# Substitutions in an antibody Fv against a histidine kinase

The target was a histidine kinase from *Anaerovibrio lipolyticus*, possibly just one domain of it.

Target sequence: MGLFENFKEFLDNNNYNYEVGPSDEDYNRIILTDEIRNVGRIAIYCRLDVEEKYILVDIYNIAKITSPLKRDELLRLINTLNGSTIFGKYIVTEDGDVILRYSMIDPDRLNYDHFMALLGALLTGLKEDHISKFMKLQWA

Starting Fv, numbered sequentially along each chain: VH: EVQLVESGGGLVQPGGSLRLSCAASGFDFSRGSMHWVRQAPGKGLEWVASISLRSGKTYYADSVKGRFTISADTSKNTAYLQMNSLRAEDTAVYYCARRSGYDSPVLAIAYWGQGTLVTVSS VL: DIQMTQSPSSLSASVGDRVTITCRASQSDYDDLAWYQQKPGKAPKLLIYSASTLQSGVPSRFSGSRSGTDFTLTISSLQPEDFATYYCQQYNSYSITFGEGTKVEIK

Computed backbone of the complex, before any changes:
């Protein structure tokens, strides 16, 4: 049973709500959702490497900041937040989407309970502290 | 700035061959994917082929399987479409295309070339 | 296999009108539908991704929404430069599917 099927089985056995997203050339996709007050619905993309070498997790729909005038301040904020966290790092895409990413290598040795606990901790930090800083910059 | 420039289109007889090139710049050509999308005169958009730049794995529309080959040369930042056994219904403008941003989880094609016309006619 | 039905195939509208274009997918997928604008002789231009997120540089009169398997592109106040053909697009596994297109003509 491969990585994709094992991950789905874990989610099913633990009653997580998820959707199977479309596959692309490199990844299978599992998508969870959550909600952040004053932001709305967010998506948690679990991209499962088709070669089964790693898992990428992106917490998406955090913020979108496209003004060139805000770019330097955004990058400084991101660097500050990333310097204060042990796991998970913020990035901004070419399109101005702010993502919180973490990844796992060696998925054959993956502890799914620890993987989900890390996701929960990152969501908590985002919701309780970081989101207000991104929203302030987005609407400034 | 991301740029994609197609070349190699032209007039060819049925049964003939052409090789299209897509010169890419302004992004890391070693990651993501490249795509060919065509548009017959007066018709809509039709996906033709895709290649993973990381793995080299290729995917084709049923209408072109066995006749077309997508490839890429990462040292030249260039993707190719080798078209063999051409038919009249292959007449189209051929676009090369790329999804948005490095490592983005979303599946949208943000970058398109200008297109190159292939006419298959006797 | 995802089948997409785009409607209408064409429409005519006046400057200032609200225009809606619909794509229906044959099965429900997560919000990863994109909308494109194509003007004659030009390559398609991405307008909206993830069903509702505007691409950078796209005017705010464009918006996208989803209800189940129905996806809608809305132009809130049509401008003369919005004369174009519009396409929706999704992935089905590693294949890519486009809608048949909607031609928008200005009266």
């Amino acid at each position: 049973m491969g990585l994709f099927e094992n991950f789905k089985e874990f989610l099913d056995n633990n009653n997580y709500n998820y959707e199977v997203g479309p596959s692309d050339e490199d990844y299978n996709r599992i998508i969870l959702t959550d909600e952040i007050r004053n932001v709305g619905r967010i998506a948690i993309y679990c991209r499962l490497d088709v070669e089964e070498k790693y898992i990428l997790v992106d917490i998406y729909n955090i913020a979108k900041i496209t003004s060139p005038l805000k770019r330097d301040e955004l990058l400084r904020l991101i660097n500050t937040l990333n310097g204060s966290t042990i796991f998970g790092k913020y990035i901004v895409t070419e399109d101005g989407d702010v993502i919180l990413r973490y990844s796992m290598i060696d998925p054959d040795r993956l502890n799914y309970d620890h993987f989900m606990a890390l996701l929960g901790a990152l969501l908590t930090g985002l919701k309780e502290d970081h989101i207000s800083k991104f929203m302030k910059l987005q609407w400034a | 700035e991301v740029q994609l420039v197609e070349s190699g289109g032209g007039l060819v007889q049925p049964g003939g061959s052409l090789r299209l090139s897509c010169a890419a710049s302004g992004f890391d050509f070693s990651r993501g994917s490249m795509h060919w999308v065509r548009q017959a005169p007066g018709k809509g958009l039709e996906w033709v082929a895709s290649i993973s730049l990381r793995s080299g794995k290729t995917y084709y529309a049923d209408s072109v399987k066995g006749r077309f080959t997508i490839s890429a040369d990462t040292s030249k930042n260039t993707a190719y479409l080798q078209m063999n056994s051409l038919r009249a219904e292959d007449t189209a403008v051929y676009y090369c295309a790329r999804r948005s941003g490095y490592d983005s989880p979303v599946l949208a094609i943000a970058y398109w070339g200008q297109g190159t016309l292939v006419t298959v006619s006797s | 296999d995802i089948q997409m039905t785009q409607s209408p195939s064409s429409l005519s509208a006046s400057v200032g009108d609200r225009v809606t274009i619909t794509c229906r997918a044959s099965q429900s997928d997560y919000d990863d539908l994109a909308w494109y604008q194509q003007k004659p002789g030009k390559a398609p231009k991405l307008l909206i991704y993830s069903a509702s997120t505007l691409q950078s540089g796209v005017p705010s009169r464009f918006s996208g929404s989803r209800s189940g398997t129905d996806f809608t592109l809305t132009i809130s106040s049509l401008q003369p430069e919005d004369f174009a053909t519009y396409y929706c697009q999704q992935y089905n596994s590693y294949s890519i599917t486009f809608g048949e297109g909607t031609k928008v003509e200005i009266k």

All structures and binding effects here are model predictions, and experiments might show otherwise.

## Round 1: heavy-chain Arg54→Pro, light-chain Asp31→Gln

This variant was predicted to be a much worse binder than the starting design, which remained the working design. In CDR-H2, Arg54 had formed salt bridges with target Asp26 and Asp49, whereas proline made no stable contact. In CDR-L1, glutamine gave up Asp31's salt bridge to target Arg41. The pose also shifted, and neither substitution could be blamed alone.

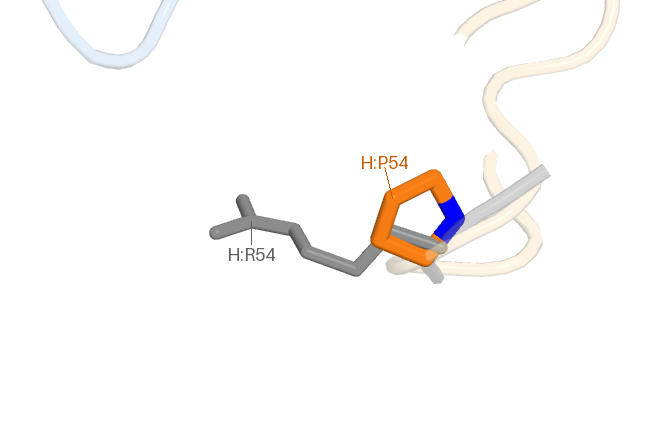
Heavy-chain Arg54→Pro, with the old binder laid onto the new pose (old side chain gray, new orange; target residues are blue in close-ups, but none is near enough here). Throughout, dashed lines are the polar contacts of just the one model drawn; the text goes by what most predictions agree on, which may be fewer bonds.

## Round 2: light-chain Asp29→Tyr

Asp29→Tyr versus the working design: the predicted advantage went to the variant, which was carried forward. The CDR-L1 aspartate had only grazed target Glu19, another acid. Tyrosine packed against target Gly21 and Pro22, and this probably explained the gain, since aromatic rings sit well against proline and exposed backbone.

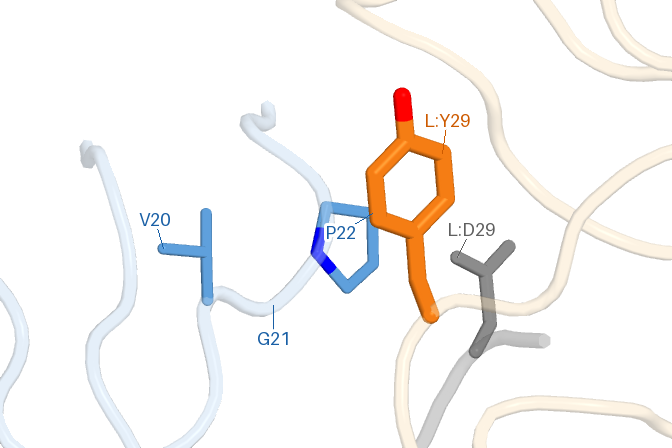
Light-chain Asp29→Tyr with target Val20, Gly21 and Pro22.

## Round 3: heavy-chain Ser33→Arg and Tyr111→Leu

These substitutions rendered the Fv far less potent in predicted binding and were dropped. Ser33 in CDR-H1 had rested against target Glu25, and arginine formed salt bridges with both Asp24 and Glu25. However, CDR-H2 lost contacts with target Asp26 and Asp49, and leucine in CDR-H3 lacked Tyr111's hydrogen bond to target Glu94. The new charge pairs apparently could not cover those losses.

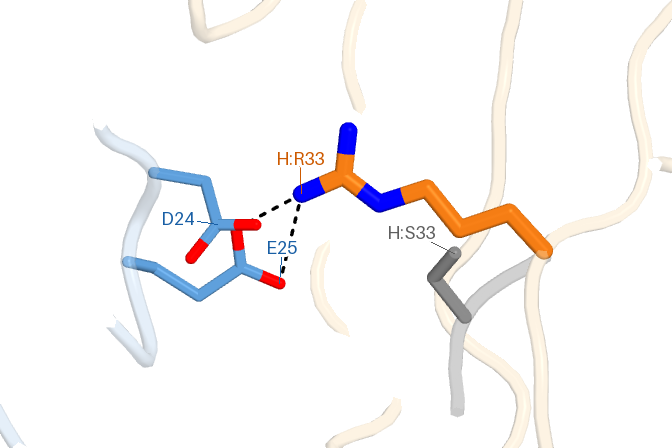
Heavy-chain Ser33→Arg with target Asp24 and Glu25.

## Round 4: heavy-chain Arg54→Phe and Ser100→Arg

In the model, this variant was about as good a binder as the working design, which was retained. Phenylalanine surrendered Arg54's salt bridges. In CDR-H3, Arg100 replaced serine's hydrogen bond to target Asp95 with packing and bridged to Asp97, though close to the like-charged target Lys64. Gains and losses may have cancelled, so Arg54 was not indispensable in this combination.

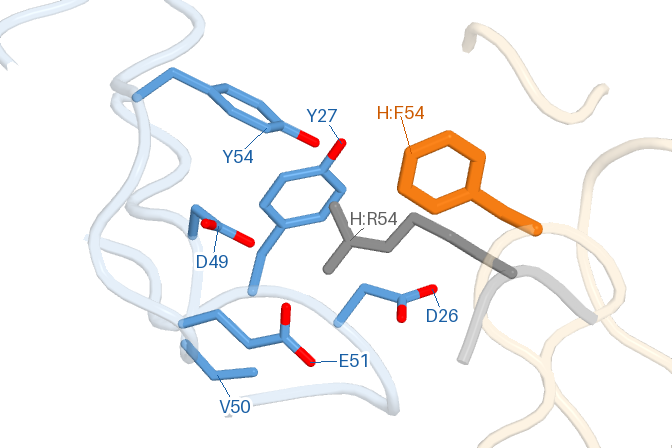
Heavy-chain Arg54→Phe with target Asp26, Asp49, Glu51 and Tyr54.

## Round 5: heavy-chain Ser52→Arg and Leu107→Gln

Against this pair, the working design held a large predicted advantage and stayed. Ser52 had hydrogen-bonded to target Asp26, while Leu107 in CDR-H3 had packed against target Pro22, Asp24 and Arg29. The variant could not be placed reliably, so crowding by arginine and lost hydrophobic packing were only possible causes.

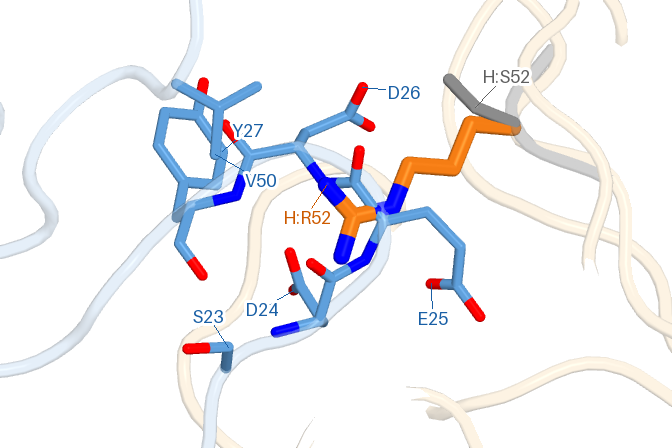
Heavy-chain Ser52→Arg, laid onto the working design's pose, with target Asp24, Glu25 and Asp26.

## Round 6: light-chain Leu54→Phe and Tyr91→Ile

These changes weakened predicted binding and were not kept. Position 54 in CDR-L2 gained a hydrogen bond to target Lys64, but through its backbone. In CDR-L3, Tyr91 had packed against target Pro22, which isoleucine only brushed. Losing the ring against that proline was a plausible cost, though it was not tested alone.

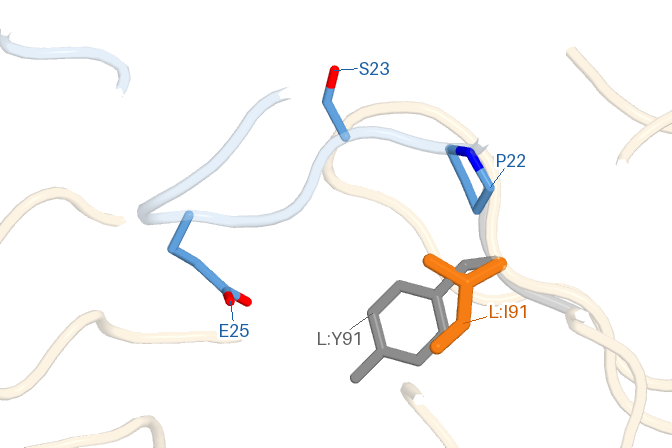
Light-chain Tyr91→Ile with target Pro22, Ser23 and Glu25.

## Round 7: heavy-chain Ser33→His

The Ser33→His variant was a worse predicted binder than the working design and was discarded. Histidine scarcely met target Glu25, where serine had packed. As in round 3, heavy-chain Ser52 lost its bond to target Asp26 and heavy-chain Arg54 its bridge to target Asp49. That repetition suggested that bulk at position 33 disturbed CDR-H2.

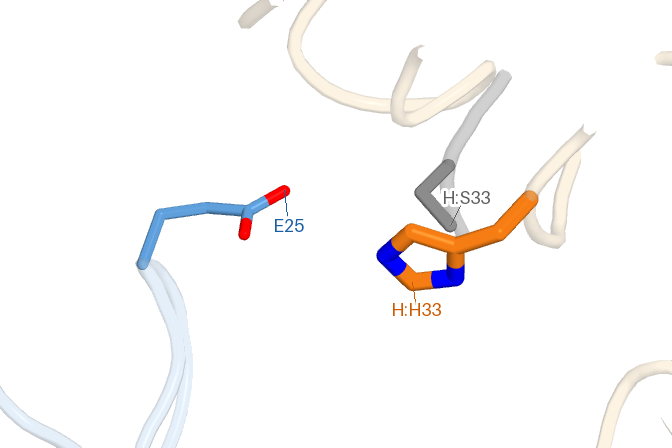
Heavy-chain Ser33→His with target Glu25.

## Round 8: heavy-chain Pro105→Arg, light-chain Asp32→Asn

This pair versus the working design: predicted binding heavily favored the working design, which stayed. Pro105 in CDR-H3 had nestled against target Tyr45, Asp58, Tyr60 and Ile99, its backbone bonded to Arg29. Arginine kept the tyrosine contacts and reached target Asp97, but the pose moved. Asn32 touched target Pro22 just as aspartate had, making the loss of the compact, rigid proline the likelier cause.

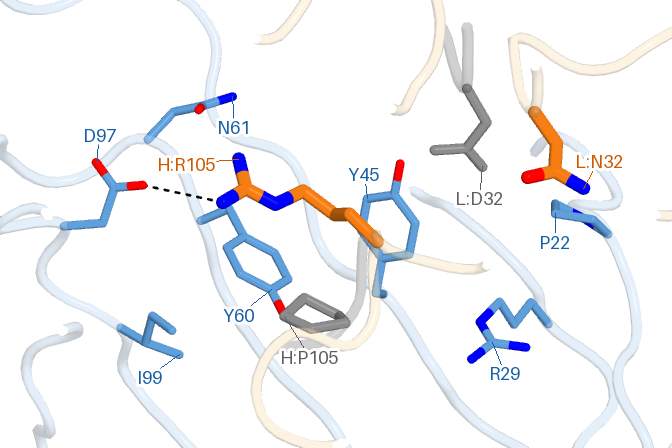
Heavy-chain Pro105→Arg and light-chain Asp32→Asn with target Pro22, Arg29, Tyr45, Tyr60, Asp97 and Ile99.

## Round 9: heavy-chain Ser52→Tyr and Tyr102→Pro

These substitutions left the Fv far less potent in modelled binding and were dropped. No trustworthy pose emerged. As in round 5, a large residue had replaced the serine bonded to target Asp26, hinting at limited room. Tyr102 had only skimmed target Arg47, but proline could also have distorted CDR-H3.

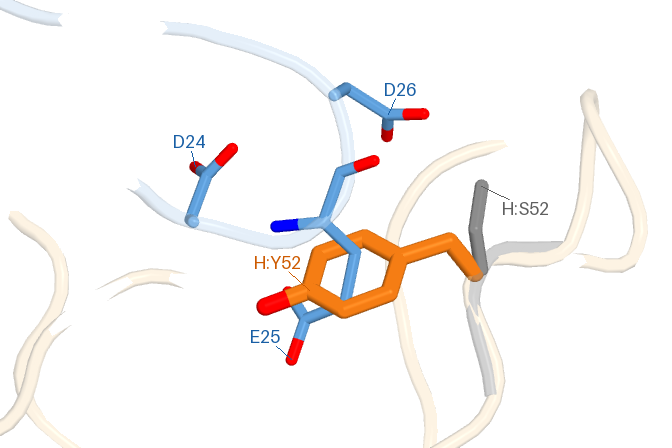
Heavy-chain Ser52→Tyr, laid onto the working design's pose, with target Asp24, Glu25 and Asp26.

## Round 10: light-chain Tyr29→Pro

The Tyr29→Pro variant was computed to be a much worse binder, so tyrosine stayed. Packing against target Gly21 and Pro22 vanished, and CDR-H3 lost bonds to target Asp24, Arg29 and Arg101. Proline may have altered how the whole Fv was seated, besides removing the aromatic ring.

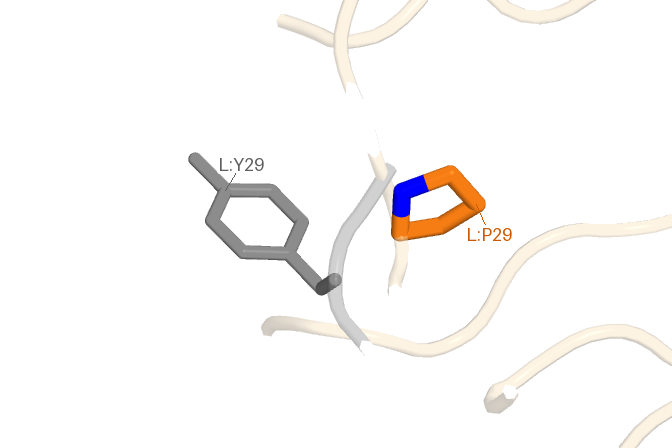
Light-chain Tyr29→Pro, with the old binder laid onto the new pose and no target residue near enough to draw.

## Round 11: heavy-chain Ser55→Thr, light-chain Tyr94→Phe

Compared with the working design, this variant had the predicted advantage, and both substitutions were carried forward. Threonine packed against target Glu51, which serine had barely reached, and heavy-chain Arg54 gained a salt bridge there. Phe94 in CDR-L3 kept tyrosine's contacts with target Ser23 and Asp24 and added Val50. An extra methyl and a less polar ring may both have improved the fit.

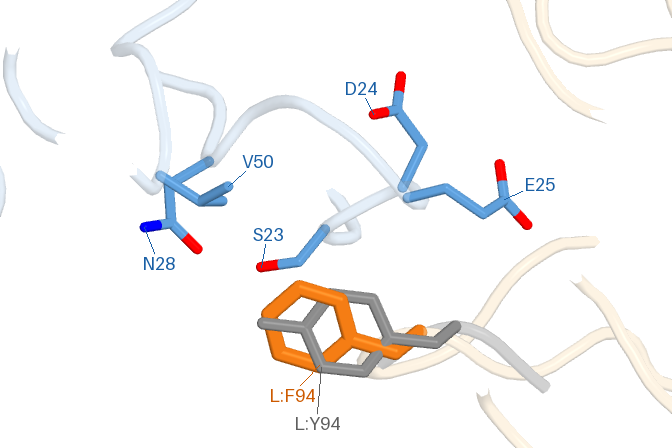
Light-chain Tyr94→Phe with target Ser23, Asp24, Glu25 and Val50.

## Round 12: heavy-chain Arg99→Ala

Arg99→Ala made the Fv much less potent in predicted binding and was rejected. This CDR-H3 arginine had bridged target Asp24 and Glu25, while alanine made no lasting contact. Pairing with those acids apparently far outweighed any repulsion from nearby target Arg29.

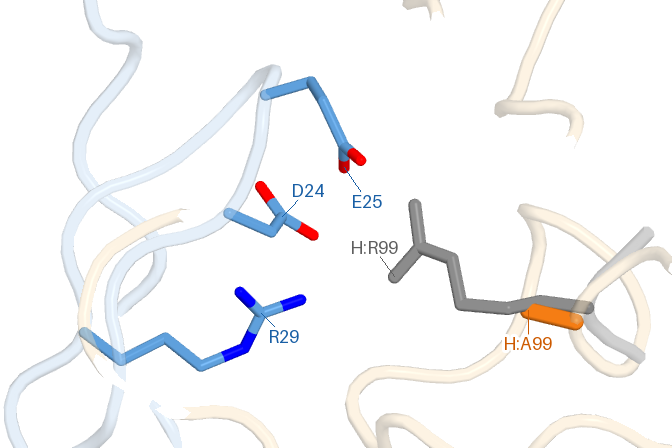
Heavy-chain Arg99→Ala with target Asp24, Glu25 and Arg29.

## Round 13: light-chain Tyr30→Leu

The Tyr30→Leu variant was expected to bind far worse than the working design and was set aside. The CDR-L1 tyrosine had spread across target Glu19, Ile31, Thr33, Arg41, Ala43 and Tyr45, hydrogen-bonding to Arg41. Leucine reached only Glu19 and Ile31, suggesting that this strand surface needed a broad ring as well as hydrophobicity.

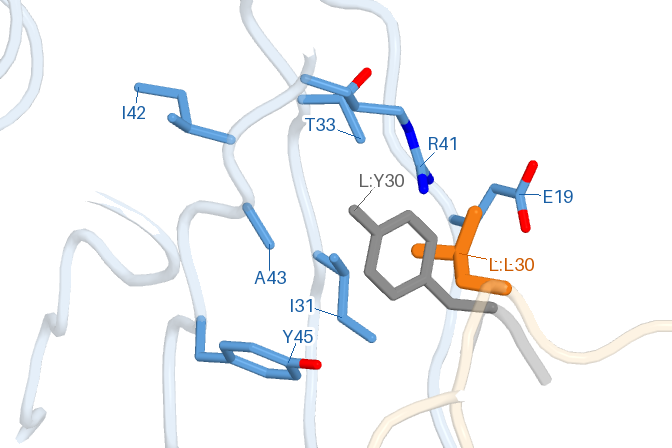
Light-chain Tyr30→Leu with target Glu19, Ile31, Thr33, Arg41, Ala43 and Tyr45.

## Round 14: heavy-chain Arg99→Asp, light-chain Phe94→Tyr

This pair versus the working design: a large predicted advantage to the working design, which was unchanged. Aspartate, mismatched in charge with target Asp24 and Glu25, held no stable contact. The restored tyrosine lost target Ser23 and Val50. Given round 12, removing Arg99 could have explained much of the drop.

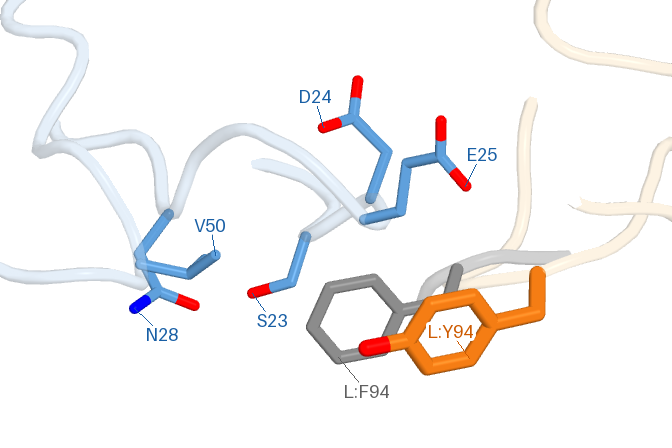
Light-chain Phe94→Tyr with target Ser23, Asp24, Glu25 and Val50.

## Round 15: light-chain Thr53→Ser and Gln55→Lys

These CDR-L2 substitutions rendered the Fv more potent in predicted binding, and both joined the working design. Glutamine had hardly engaged target Asp95, whereas lysine formed salt bridges with Glu94 and Asp95. Serine gave up threonine's packing on target Lys64, but neighboring backbone gained hydrogen bonds to Lys64 and Asp95. Charge matching was the likelier benefit, although lysine was never tested alone.

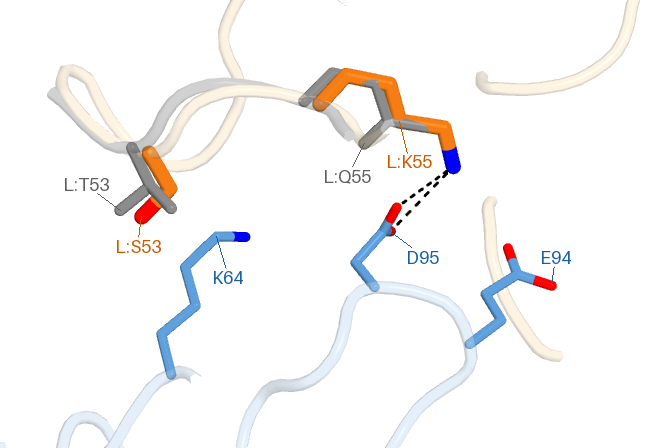
Light-chain Thr53→Ser and Gln55→Lys with target Lys64, Glu94 and Asp95.

## Round 16: heavy-chain Tyr59→Thr and Leu107→Ile

This variant was a worse predicted binder than the working design and was not adopted. Threonine in CDR-H2 largely lost Tyr59's packing against target Glu25. Isoleucine kept target Arg29 but lost Pro22 and Asp24, perhaps because it branches closer to the backbone than leucine. Either loss could have mattered.

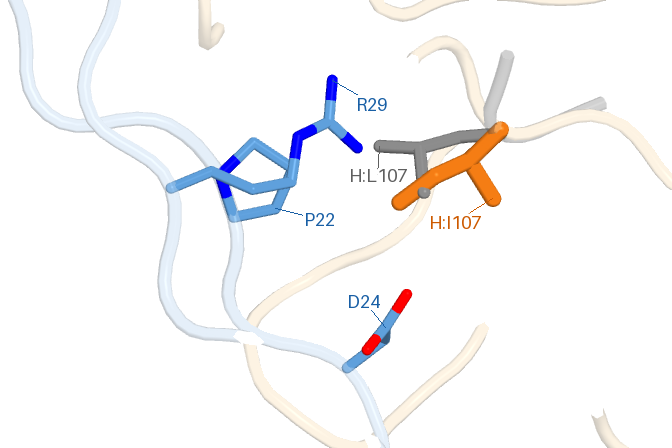
Heavy-chain Leu107→Ile with target Pro22, Asp24 and Arg29.

## The final design

The best design came from round 15 and was predicted to bind far better than the start, with a confidently modelled interface. It carried heavy-chain Ser55→Thr and light-chain Asp29→Tyr, Thr53→Ser, Gln55→Lys and Tyr94→Phe.

Final sequence: VH: EVQLVESGGGLVQPGGSLRLSCAASGFDFSRGSMHWVRQAPGKGLEWVASISLRTGKTYYADSVKGRFTISADTSKNTAYLQMNSLRAEDTAVYYCARRSGYDSPVLAIAYWGQGTLVTVSS VL: DIQMTQSPSSLSASVGDRVTITCRASQSYYDDLAWYQQKPGKAPKLLIYSASSLKSGVPSRFSGSRSGTDFTLTISSLQPEDFATYYCQQYNSFSITFGEGTKVEIK

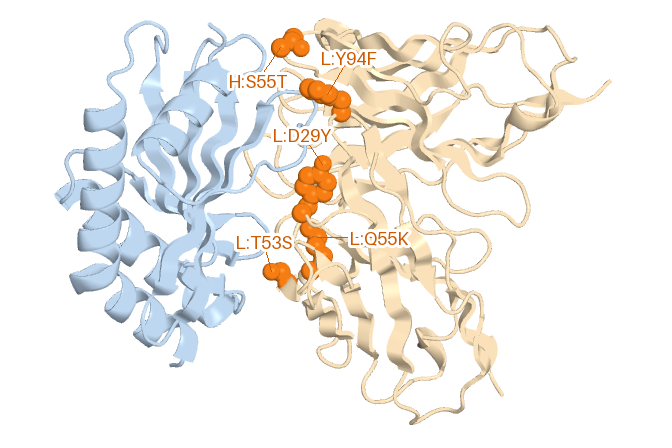
The final complex, with the target pale blue, the binder pale orange and the substituted side chains as orange spheres.

## What this target wants

The predictions favored positive charges facing the target's acidic loops: above all heavy-chain Arg99 at Asp24 and Glu25, and probably light-chain Lys55 at Glu94 and Asp95. Heavy-chain Arg54 served the acids around target Asp26, but appeared more replaceable.

They also favored aromatic rings: light-chain Tyr29 on target Gly21 and Pro22, and light-chain Tyr30 across the strands around target Ile31 and Tyr45. Paired substitutions gave more tentative support to light-chain Tyr91 and Phe94, and to heavy-chain Thr55, Tyr59, Pro105 and Leu107.

They disfavored bulk at heavy-chain Ser33 and probably Ser52, and every newly introduced proline appeared in a variant with much weaker modelled binding. Added salt bridges did not ensure a predicted gain when established contacts were lost along the way.